A nanobody against Streptomyces PqqD

A tryptophan stands out on the helical part of the binding site of coenzyme PQQ synthesis protein D (PqqD) from Streptomyces, in company with several acidic side chains, a hydrophobic patch and a short strand. The binder is a 120-residue nanobody. All complexes described here are modelled, and all binding outcomes are predictions drawn from them, not measurements.

Target sequence: MLVEPETVALVREDGTLQLESARTGSTYLCGPMGTAIWIALQQHAGHVEPAVEVLAVRWNRNPRWLRADFDTFIGELQDADLVSVVE

Starting binder: QVQLQESGGGLVQPGGSLRLSCAASGSIASFNSMGWYRQAPGKQREQVATILSNGNTVYADSVKGRFTISRDNAKNTVYLQMNSLKPEDTAVYYCNATRGLFSEDPDESWGQGTQVTVSS

Folding the sequences together gives this model.
């Protein structure tokens, strides 16, 4: 996963993230778990596998099902022109 | 809110097959994740199969190779083909659809469930 160059992450008063494309004006308002997933992805340079592994342990979740959740989130961000997916 | 209605459950002998359908009251194209869960008496609900909007699928180990999930956006329907059924597959099967699950305003819908009984 690569963040589009014009995507801006803004910290909201409750500590969650608003993702906004300065290019298109598209926004995604992350809930608490979406904020955690975004942060984990940034900490791992957009590499999905290591981010999933860290959160699966932290949340005591099956990593295969958590990977499906990550892919869903990334797909929504891609649909909003906030990220791109490298095949 | 999209409403989901399951059908296709019933009584079947071990080794038999069933095809579950999950019909949605509206478009499913915007749901990034749809899938099936099941709950046997006295057990926790478990995730069985999930299909993403990009076509990728994930299965529980206990059903992999025997069950196949598919979706038809034109018919707003998700299917679960269940082959080589075992008594351990006996459960109520629930359809689920989600979008924006990790947003501040998630949209998640559940069906009412359909009973699958595998018994001789």
């Amino acid at each position: 996963m690569l963040v589009e160059p014009e995507t801006v992450a803004l910290v909201r008063e409750d500590g969650t993230l608003q993702l906004e494309s300065a290019r298109t004006g598209s926004t995604y308002l992350c809930g608490p778990m979406g904020t955690a997933i975004w942060i984990a992805l940034q900490q791992h340079a957009g590499h999905v596998e290591p981010a999933v592994e860290v959160l699966a342990v932290r949340w005591n979740r099956n990593p295969r099902w958590l990977r499906a959740d990550f892919d869903t989130f990334i797909g929504e961000l891609q649909d909003a022109d906030l990220v791109s997916v490298v095949e | 809110q999209v409403q989901l209605q399951e059908s296709g459950g019933g009584l079947v002998q071990p080794g038999g097959s069933l095809r579950l359908s999950c019909a949605a009251s509206g478009s499913i194209a915007s749901f990034n994740s749809m899938g099936w869960y099941r709950q046997a008496p006295g057990k926790q609900r478990e995730q069985v199969a999930t299909i993403l909007s990009n076509g990728n699928t994930v299965y529980a180990d206990s059903v992999k190779g025997r069950f196949t999930i598919s979706r038809d956006n034109a018919k707003n329907t998700v299917y679960l083909q269940m082959n080589s059924l075992k008594p351990e597959d006996t459960a109520v099967y629930y359809c689920n659809a989600t979008r924006g699950l990790f947003s501040e305003d998630p949209d998640e819908s559940w069906g009412q469930g359909t009973q699958v009984t595998v018994s001789s």

Numbering is sequential along each chain and follows no antibody scheme. Swaps are always in the binder, and each candidate is built on the baseline, the best design so far. At the start, the binder's framework and CDR2 meet target R64 and W65, CDR1 lies against target T72 and E76, and CDR3 spans the patch and the strand.

The first candidate is N32S+L101R. In CDR1, N32 rests against target T72 and E76, while L101 in CDR3 only grazes target D69 and E76. Following these swaps, the complex shows improved predicted binding, and both are kept. S32 hydrogen-bonds to target E76, and R101 forms a salt bridge with target D69. A hydroxyl and a positive charge probably suit this acidic helix, though neither swap can take the credit alone.

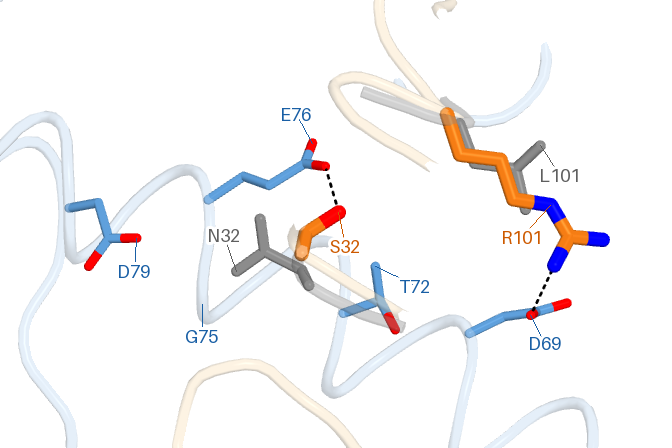
N32S+L101R with target D69, T72 and E76; old side chains are gray, new ones orange and target residues blue. In every panel, a dashed line is a polar contact in that particular model; only those that persist from model to model count as bonds in the text.

Next is S32R+L52M+R99Y+F102I. S32 bonds to target E76, which R99 brushes, and L52 leans on target D71. F102 sits among target M33, I37, D69, T72 and F73. According to the structural model, the swaps greatly decrease binding. No reliable pose emerges, so it is only an inference that isoleucine cannot fill the space left by the phenyl ring.

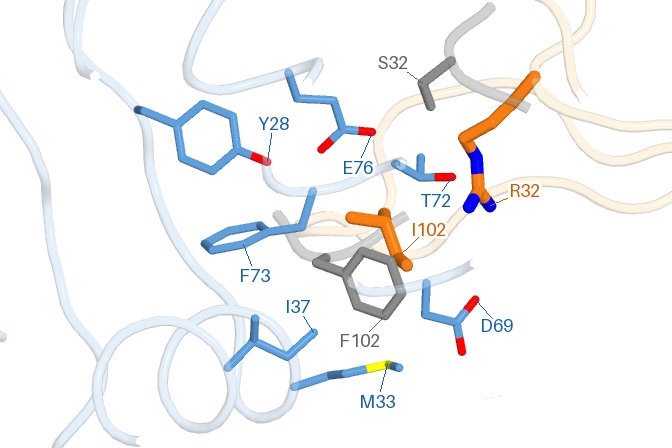
F102I and S32R with target M33, I37, F73 and E76.

G100R replaces a CDR3 glycine whose backbone hydrogen-bonds to target E76. The modelled interface after this swap is plausibly more stable, and R100 joins the baseline. The backbone bond persists, and binder F102 gains one to target Y28. The arginine side chain finds no steady partner, so it may help by restricting the loop or by complementing the acidic surface nearby.

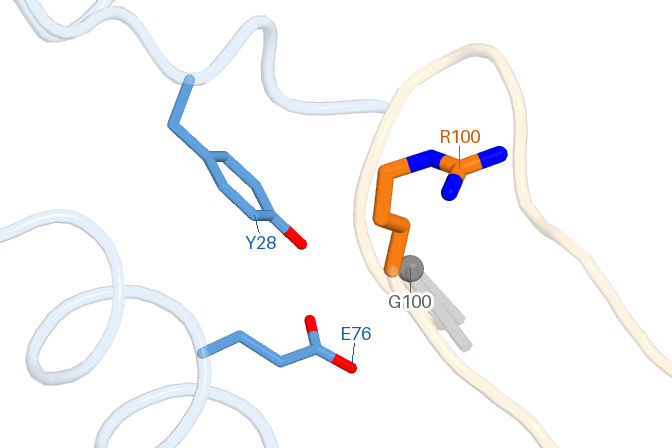
G100R with target Y28 and E76.

L52F+Y59Q+F102Y+S103G spans CDR2 and CDR3. L52 touches target D71, Y59 skims target R64 and W65, F102 occupies the hydrophobic patch, and S103 lies on target Y28 with a backbone hydrogen bond. This variant is predicted to bind far less avidly than the baseline, and cannot be placed reliably. An added hydroxyl in the patch or a loop loosened by glycine could be responsible.

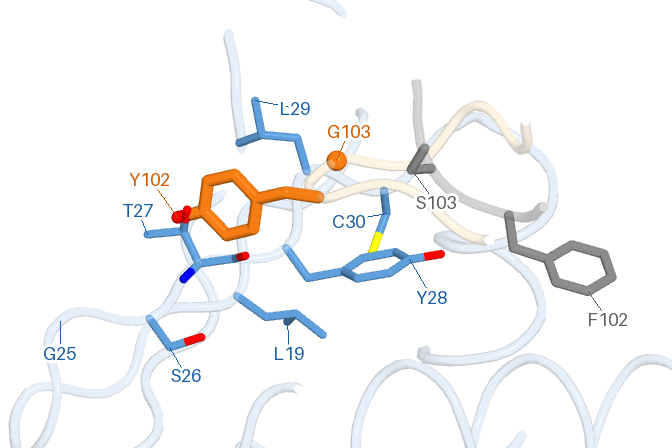
F102Y and S103G, overlaid on the baseline's pose, with target Y28, L29 and C30.

F102W+S103N changes the ring in the patch and its neighbour on target Y28. Assessed against the target, the variant shows a large predicted loss in affinity. There is no dependable pose to inspect. Tryptophan may be too bulky for the patch, but the asparagine could share the blame.

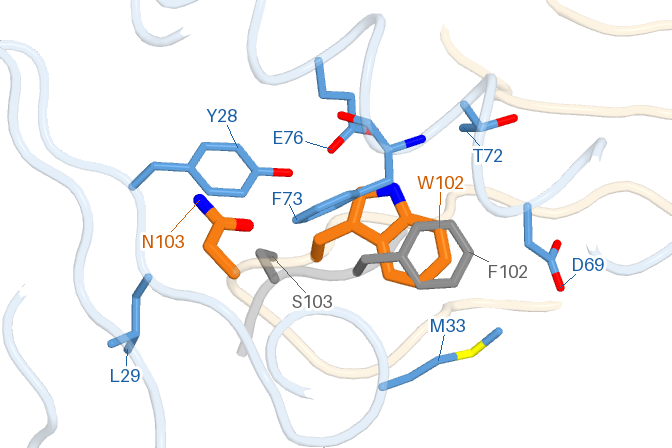
F102W+S103N with target Y28, M33 and F73.

In T50N+L52H+R100Y+S103N, the outgoing residues contact target W65 (faintly), D71, E76 and Y28, respectively. Following the swaps, the complex shows severely impaired predicted binding. The binder finds no convincing position even with F102 intact, which suggests that the ring needs support from the surrounding interface.

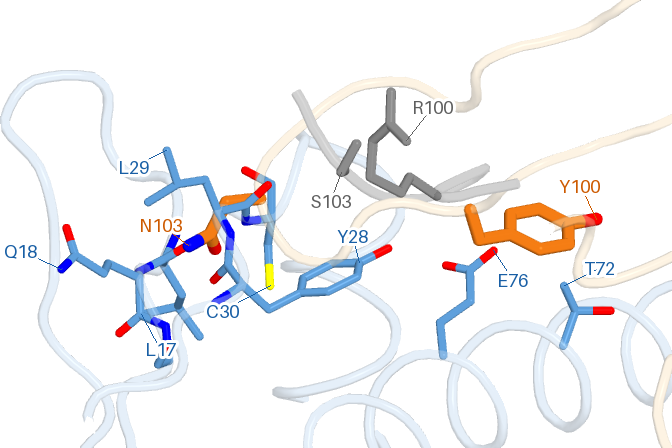
R100Y and S103N, overlaid on the baseline's pose, with target Y28, T72 and E76.

S32D+R101N+F102P+E104S replaces the serine bonded to target E76, the arginine paired with target D69, and the ring in the patch. It also replaces E104, which forms a salt bridge with target R12 and pairs its backbone with target L29. According to the model, binding decreases sharply, and no pose is trustworthy. Removing two charge pairs and the ring while putting an acid beside target E76 offers several possible causes.

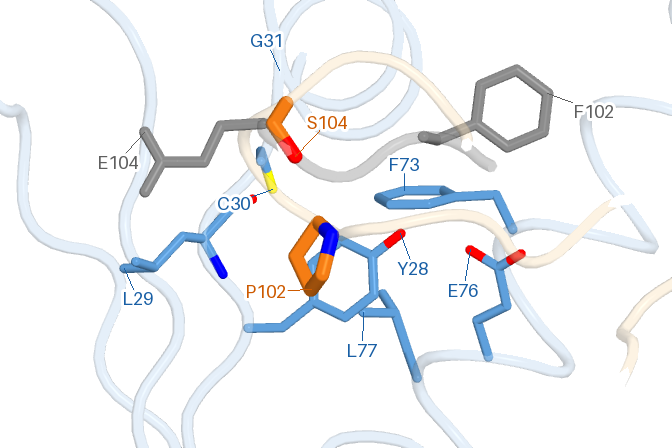
F102P and E104S, overlaid on the baseline's pose, with target L29, G31 and F73.

S32N+L52H+V58W alters the bond to target E76, the packing on target D71, and the valine lying against target R64 and W65. The resulting interface is predicted to be much less stable. N32 bonds to target D79 instead, H52 only grazes target T72, and W58 keeps target W65 alone. Binder R100 also loses its bond to target E76, so the new side chains may unsettle the fit along the helix.

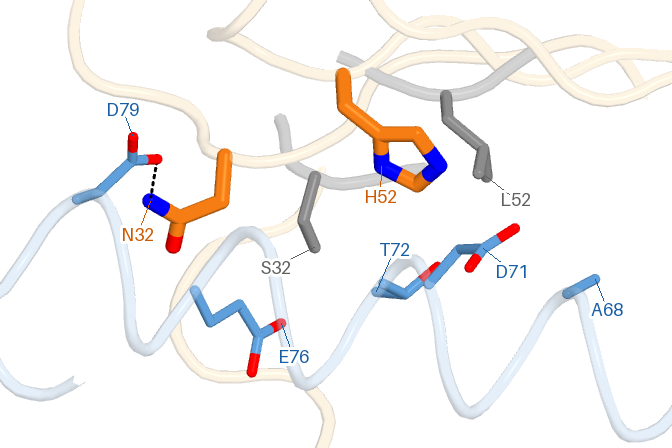
S32N and L52H with target D71, T72, E76 and D79.

In S33T+L52I+S53R+S103A, S33 starts out scarcely reaching target T72, L52 touches target D71, S53 has no steady partner, and S103 lies on target Y28. The variant is expected to bind more avidly than the baseline, and all four swaps carry forward. T33 now rests on target T72, R53 forms a salt bridge with target D79, and I52 and A103 preserve the earlier contacts. The added methyl and charge pair are plausible contributors, apparently outweighing a new close approach of like charges between binder K64 and target R64.

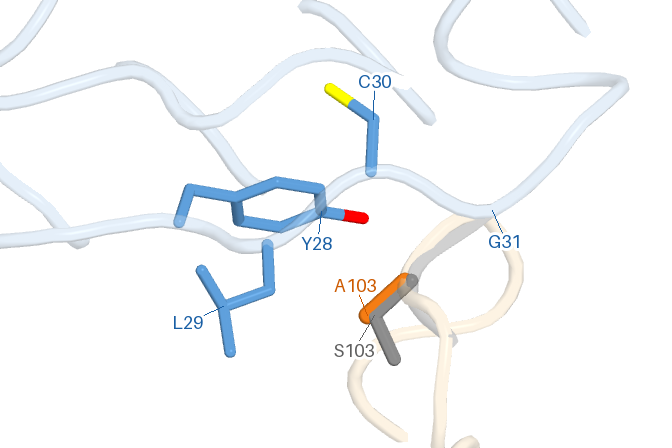
S103A with target Y28, L29, C30 and G31.

S32R+N54D+Y59F+R101L comes next. S32 bonds to target E76, N54 and Y59 brush target D71 and W65 respectively, and R101 pairs with target D69 while lying on target T72. The computed result against the target is a large loss in affinity. R32 bridges to target D79 but leaves E76, L101 touches target D69 without a charge pair, D54 has no steady contact, and the F59 backbone bonds to target R64. The new contacts seem a poor trade for the old ones.

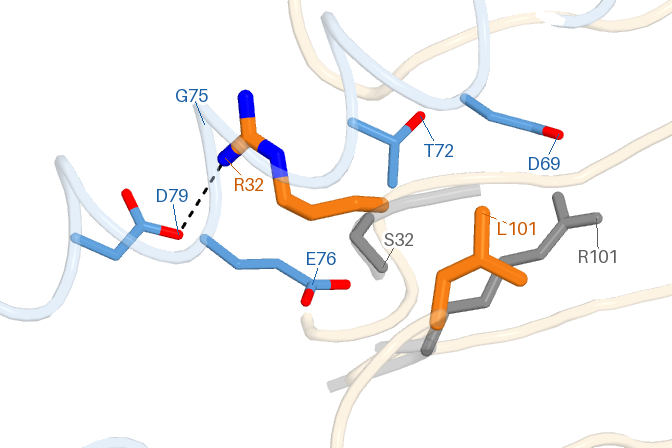
S32R and R101L with target D69, T72, E76 and D79.

N56S+T98V+D105N involves an asparagine that grazes target D71 and two CDR3 residues with no steady target contact. Following these swaps, the complex shows improved predicted binding and becomes the baseline. None of the new residues holds the target, while binder R101 loses its salt bridge to target D69 and binder F102 its bond to target Y28. The contacts do not explain the gain.

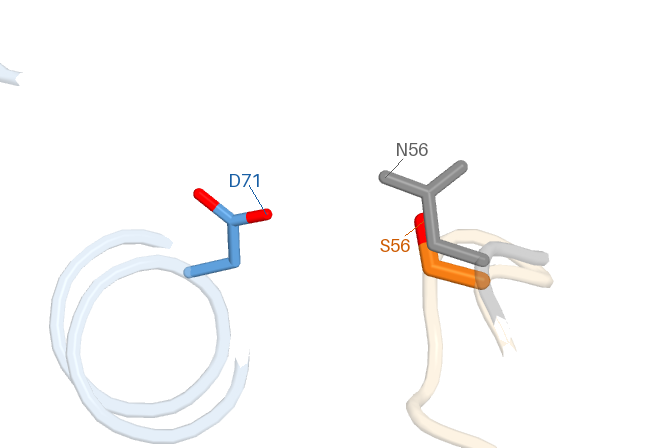
N56S with target D71.

R101G removes a side chain that rests on target T72, at a position whose backbone bonds to target E76. According to the structural model, the swap decreases binding. Glycine keeps the backbone bond but gives up the packing, suggesting that arginine is useful even without a steady salt bridge.

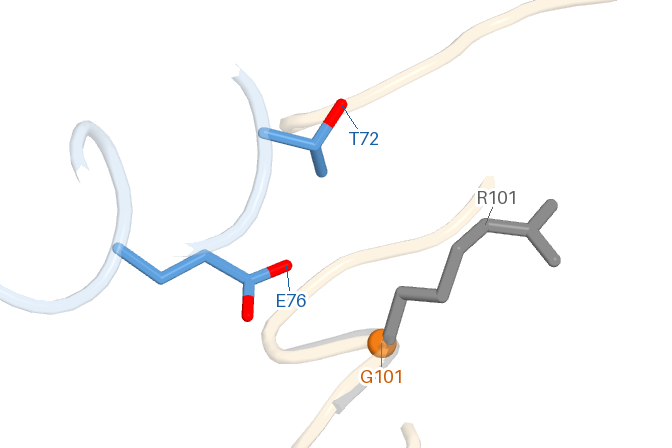
R101G with target T72 and E76.

T33S+R101P changes two residues lying against target T72. The modelled interface afterwards is plausibly far less stable. S33 loses contact, while P101 still touches target T72, but the backbone bonds from binder positions 101 and 102 to target E76 disappear. Proline's rigid ring and missing amide hydrogen probably contribute.

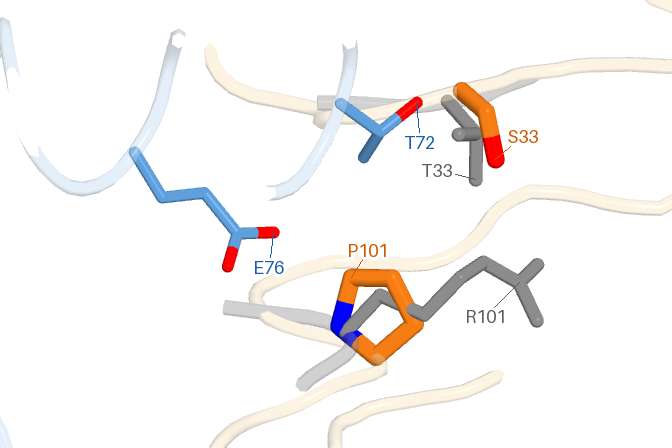
T33S+R101P with target T72 and E76.

R53S+R101P pairs the same proline with a swap of the arginine bridging to target D79. This variant is predicted to bind much less avidly than the baseline. The salt bridge goes, as do the same backbone bonds to target E76. The repetition points toward proline, although neither candidate isolates it.

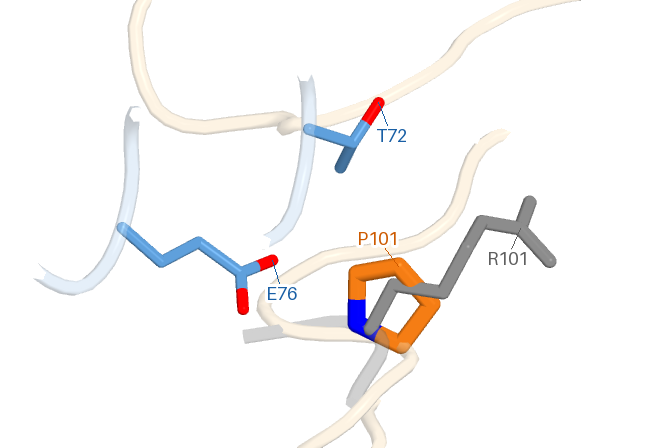
R101P with target T72 and E76.

I52Y replaces the CDR2 isoleucine that leans on target D71. Against the target, the prediction is a large loss in affinity. Y52 lies on target A68 instead, and binder S32, T33 and Q47 lose their packing on target E76, T72 and W65, respectively. The larger ring probably shifts the binder along the helix.

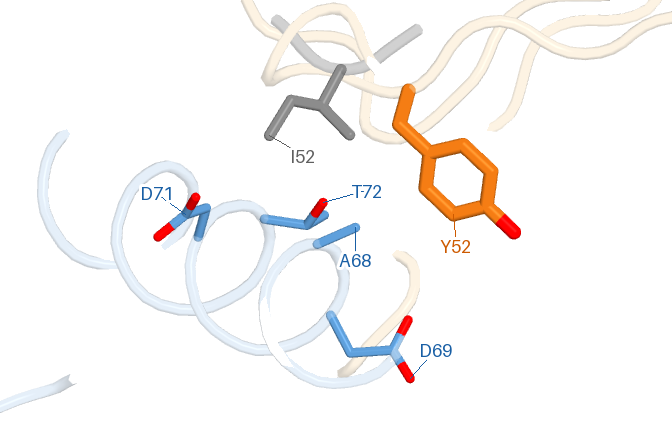
I52Y with target A68, D71 and T72.

I52K+E104Q changes that same contact with target D71 and the glutamate paired with target R12. Following the swaps, predicted binding is heavily impaired, and the model settles on no clear pose. Glutamine cannot form the salt bridge, and lysine may pack poorly despite the nearby acid; the two effects cannot be separated.

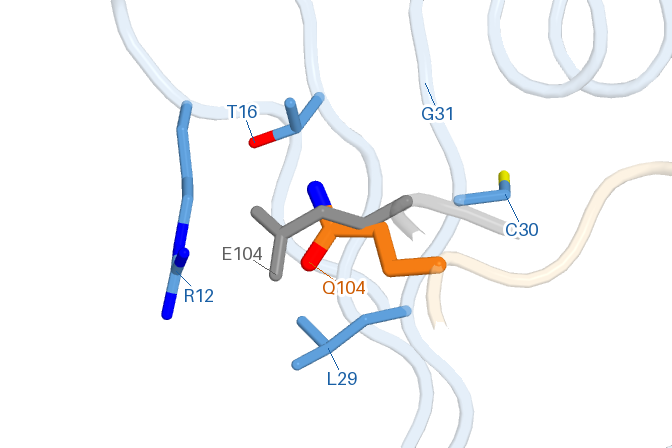
E104Q with target R12 and L29.

In I52T+Y59V+R101H, the old residues touch target D71, W65 (lightly) and T72, respectively. According to the model, the swaps decrease binding. T52 only skims target A68 and T72, the V59 backbone bonds to target R64, and H101 retains just its backbone bond to target E76. Thinner packing on the helix is a likely reason.

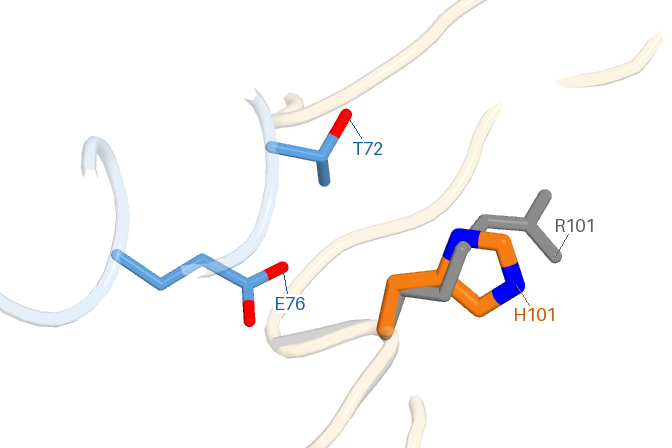
R101H with target T72 and E76.

R101Y puts an aromatic ring in place of the arginine on target T72. The modelled interface after this swap is plausibly less stable. Tyrosine keeps the backbone bond to target E76 but not the packing, so bulk apparently cannot stand in for a flexible, positive side chain.

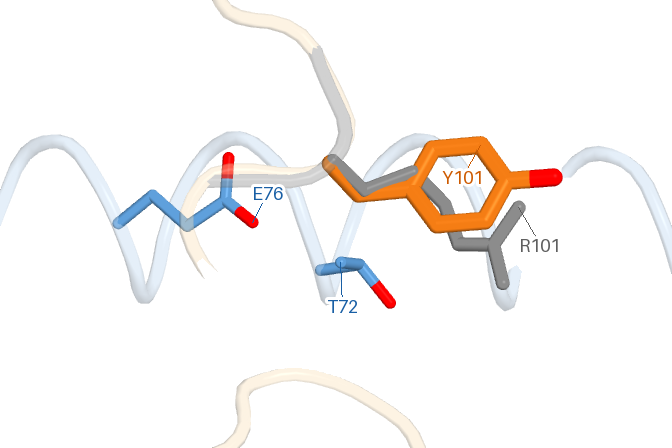
R101Y with target T72 and E76.

R101W brings a larger ring to the same position beside target T72 and E76. The variant is expected to bind far less avidly than the baseline. Again the backbone bond survives and the packing is lost. The contacts do not show why tryptophan costs more than tyrosine or glycine.

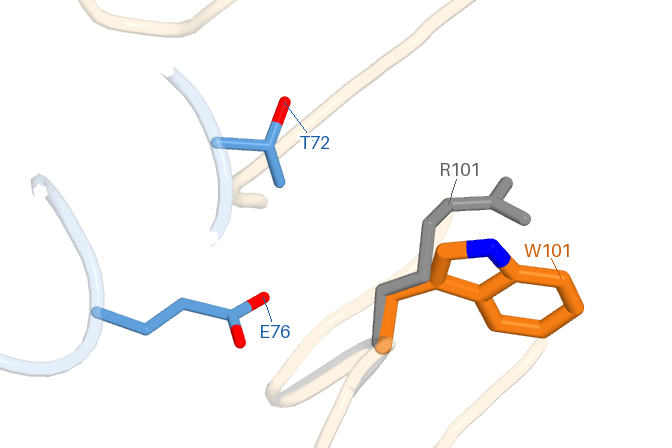
R101W with target T72 and E76.

The best design overall is the baseline reached with N56S+T98V+D105N. Relative to the start it carries N32S+S33T+L52I+S53R+N56S+T98V+G100R+L101R+S103A+D105N. Its interface is modelled with confidence, and it is predicted to bind far better.

Final binder: QVQLQESGGGLVQPGGSLRLSCAASGSIASFSTMGWYRQAPGKQREQVATIIRNGSTVYADSVKGRFTISRDNAKNTVYLQMNSLKPEDTAVYYCNAVRRRFAENPDESWGQGTQVTVSS

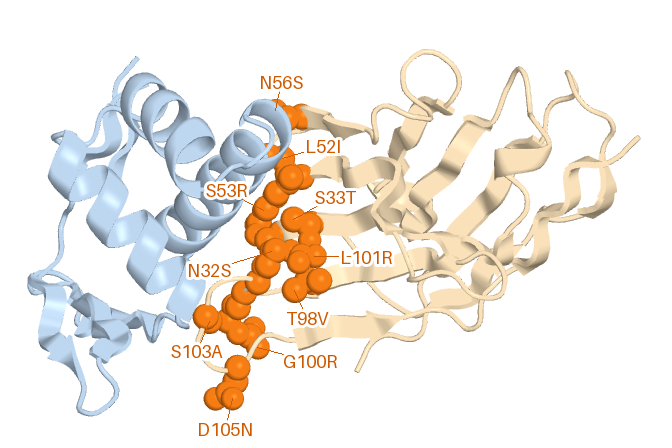
The whole final complex, with the target pale blue, the binder pale orange and side chains that differ from the start as orange spheres.

The predictions favor a CDR3 that sets F102 among target M33, I37 and F73, a small residue at 103 against target Y28, and E104 opposite target R12, with backbone bonds to target L29, G31 and E76. Along the acidic helix they favor serine at binder 32 for target E76, threonine at 33 and arginine at 101 for target T72, leucine or isoleucine at 52 for target D71, arginine at 53 for target D79, and another arginine at 100. Binder Q47, T50 and V58 cover target W65, while binder D61 pairs with target R64.

Single swaps argue against tyrosine at binder 52 and against glycine, tyrosine or tryptophan at 101. Combined swaps also warn against proline at 101, arginine or aspartate at 32, and replacing F102 or E104, although their individual shares of those large predicted losses remain uncertain.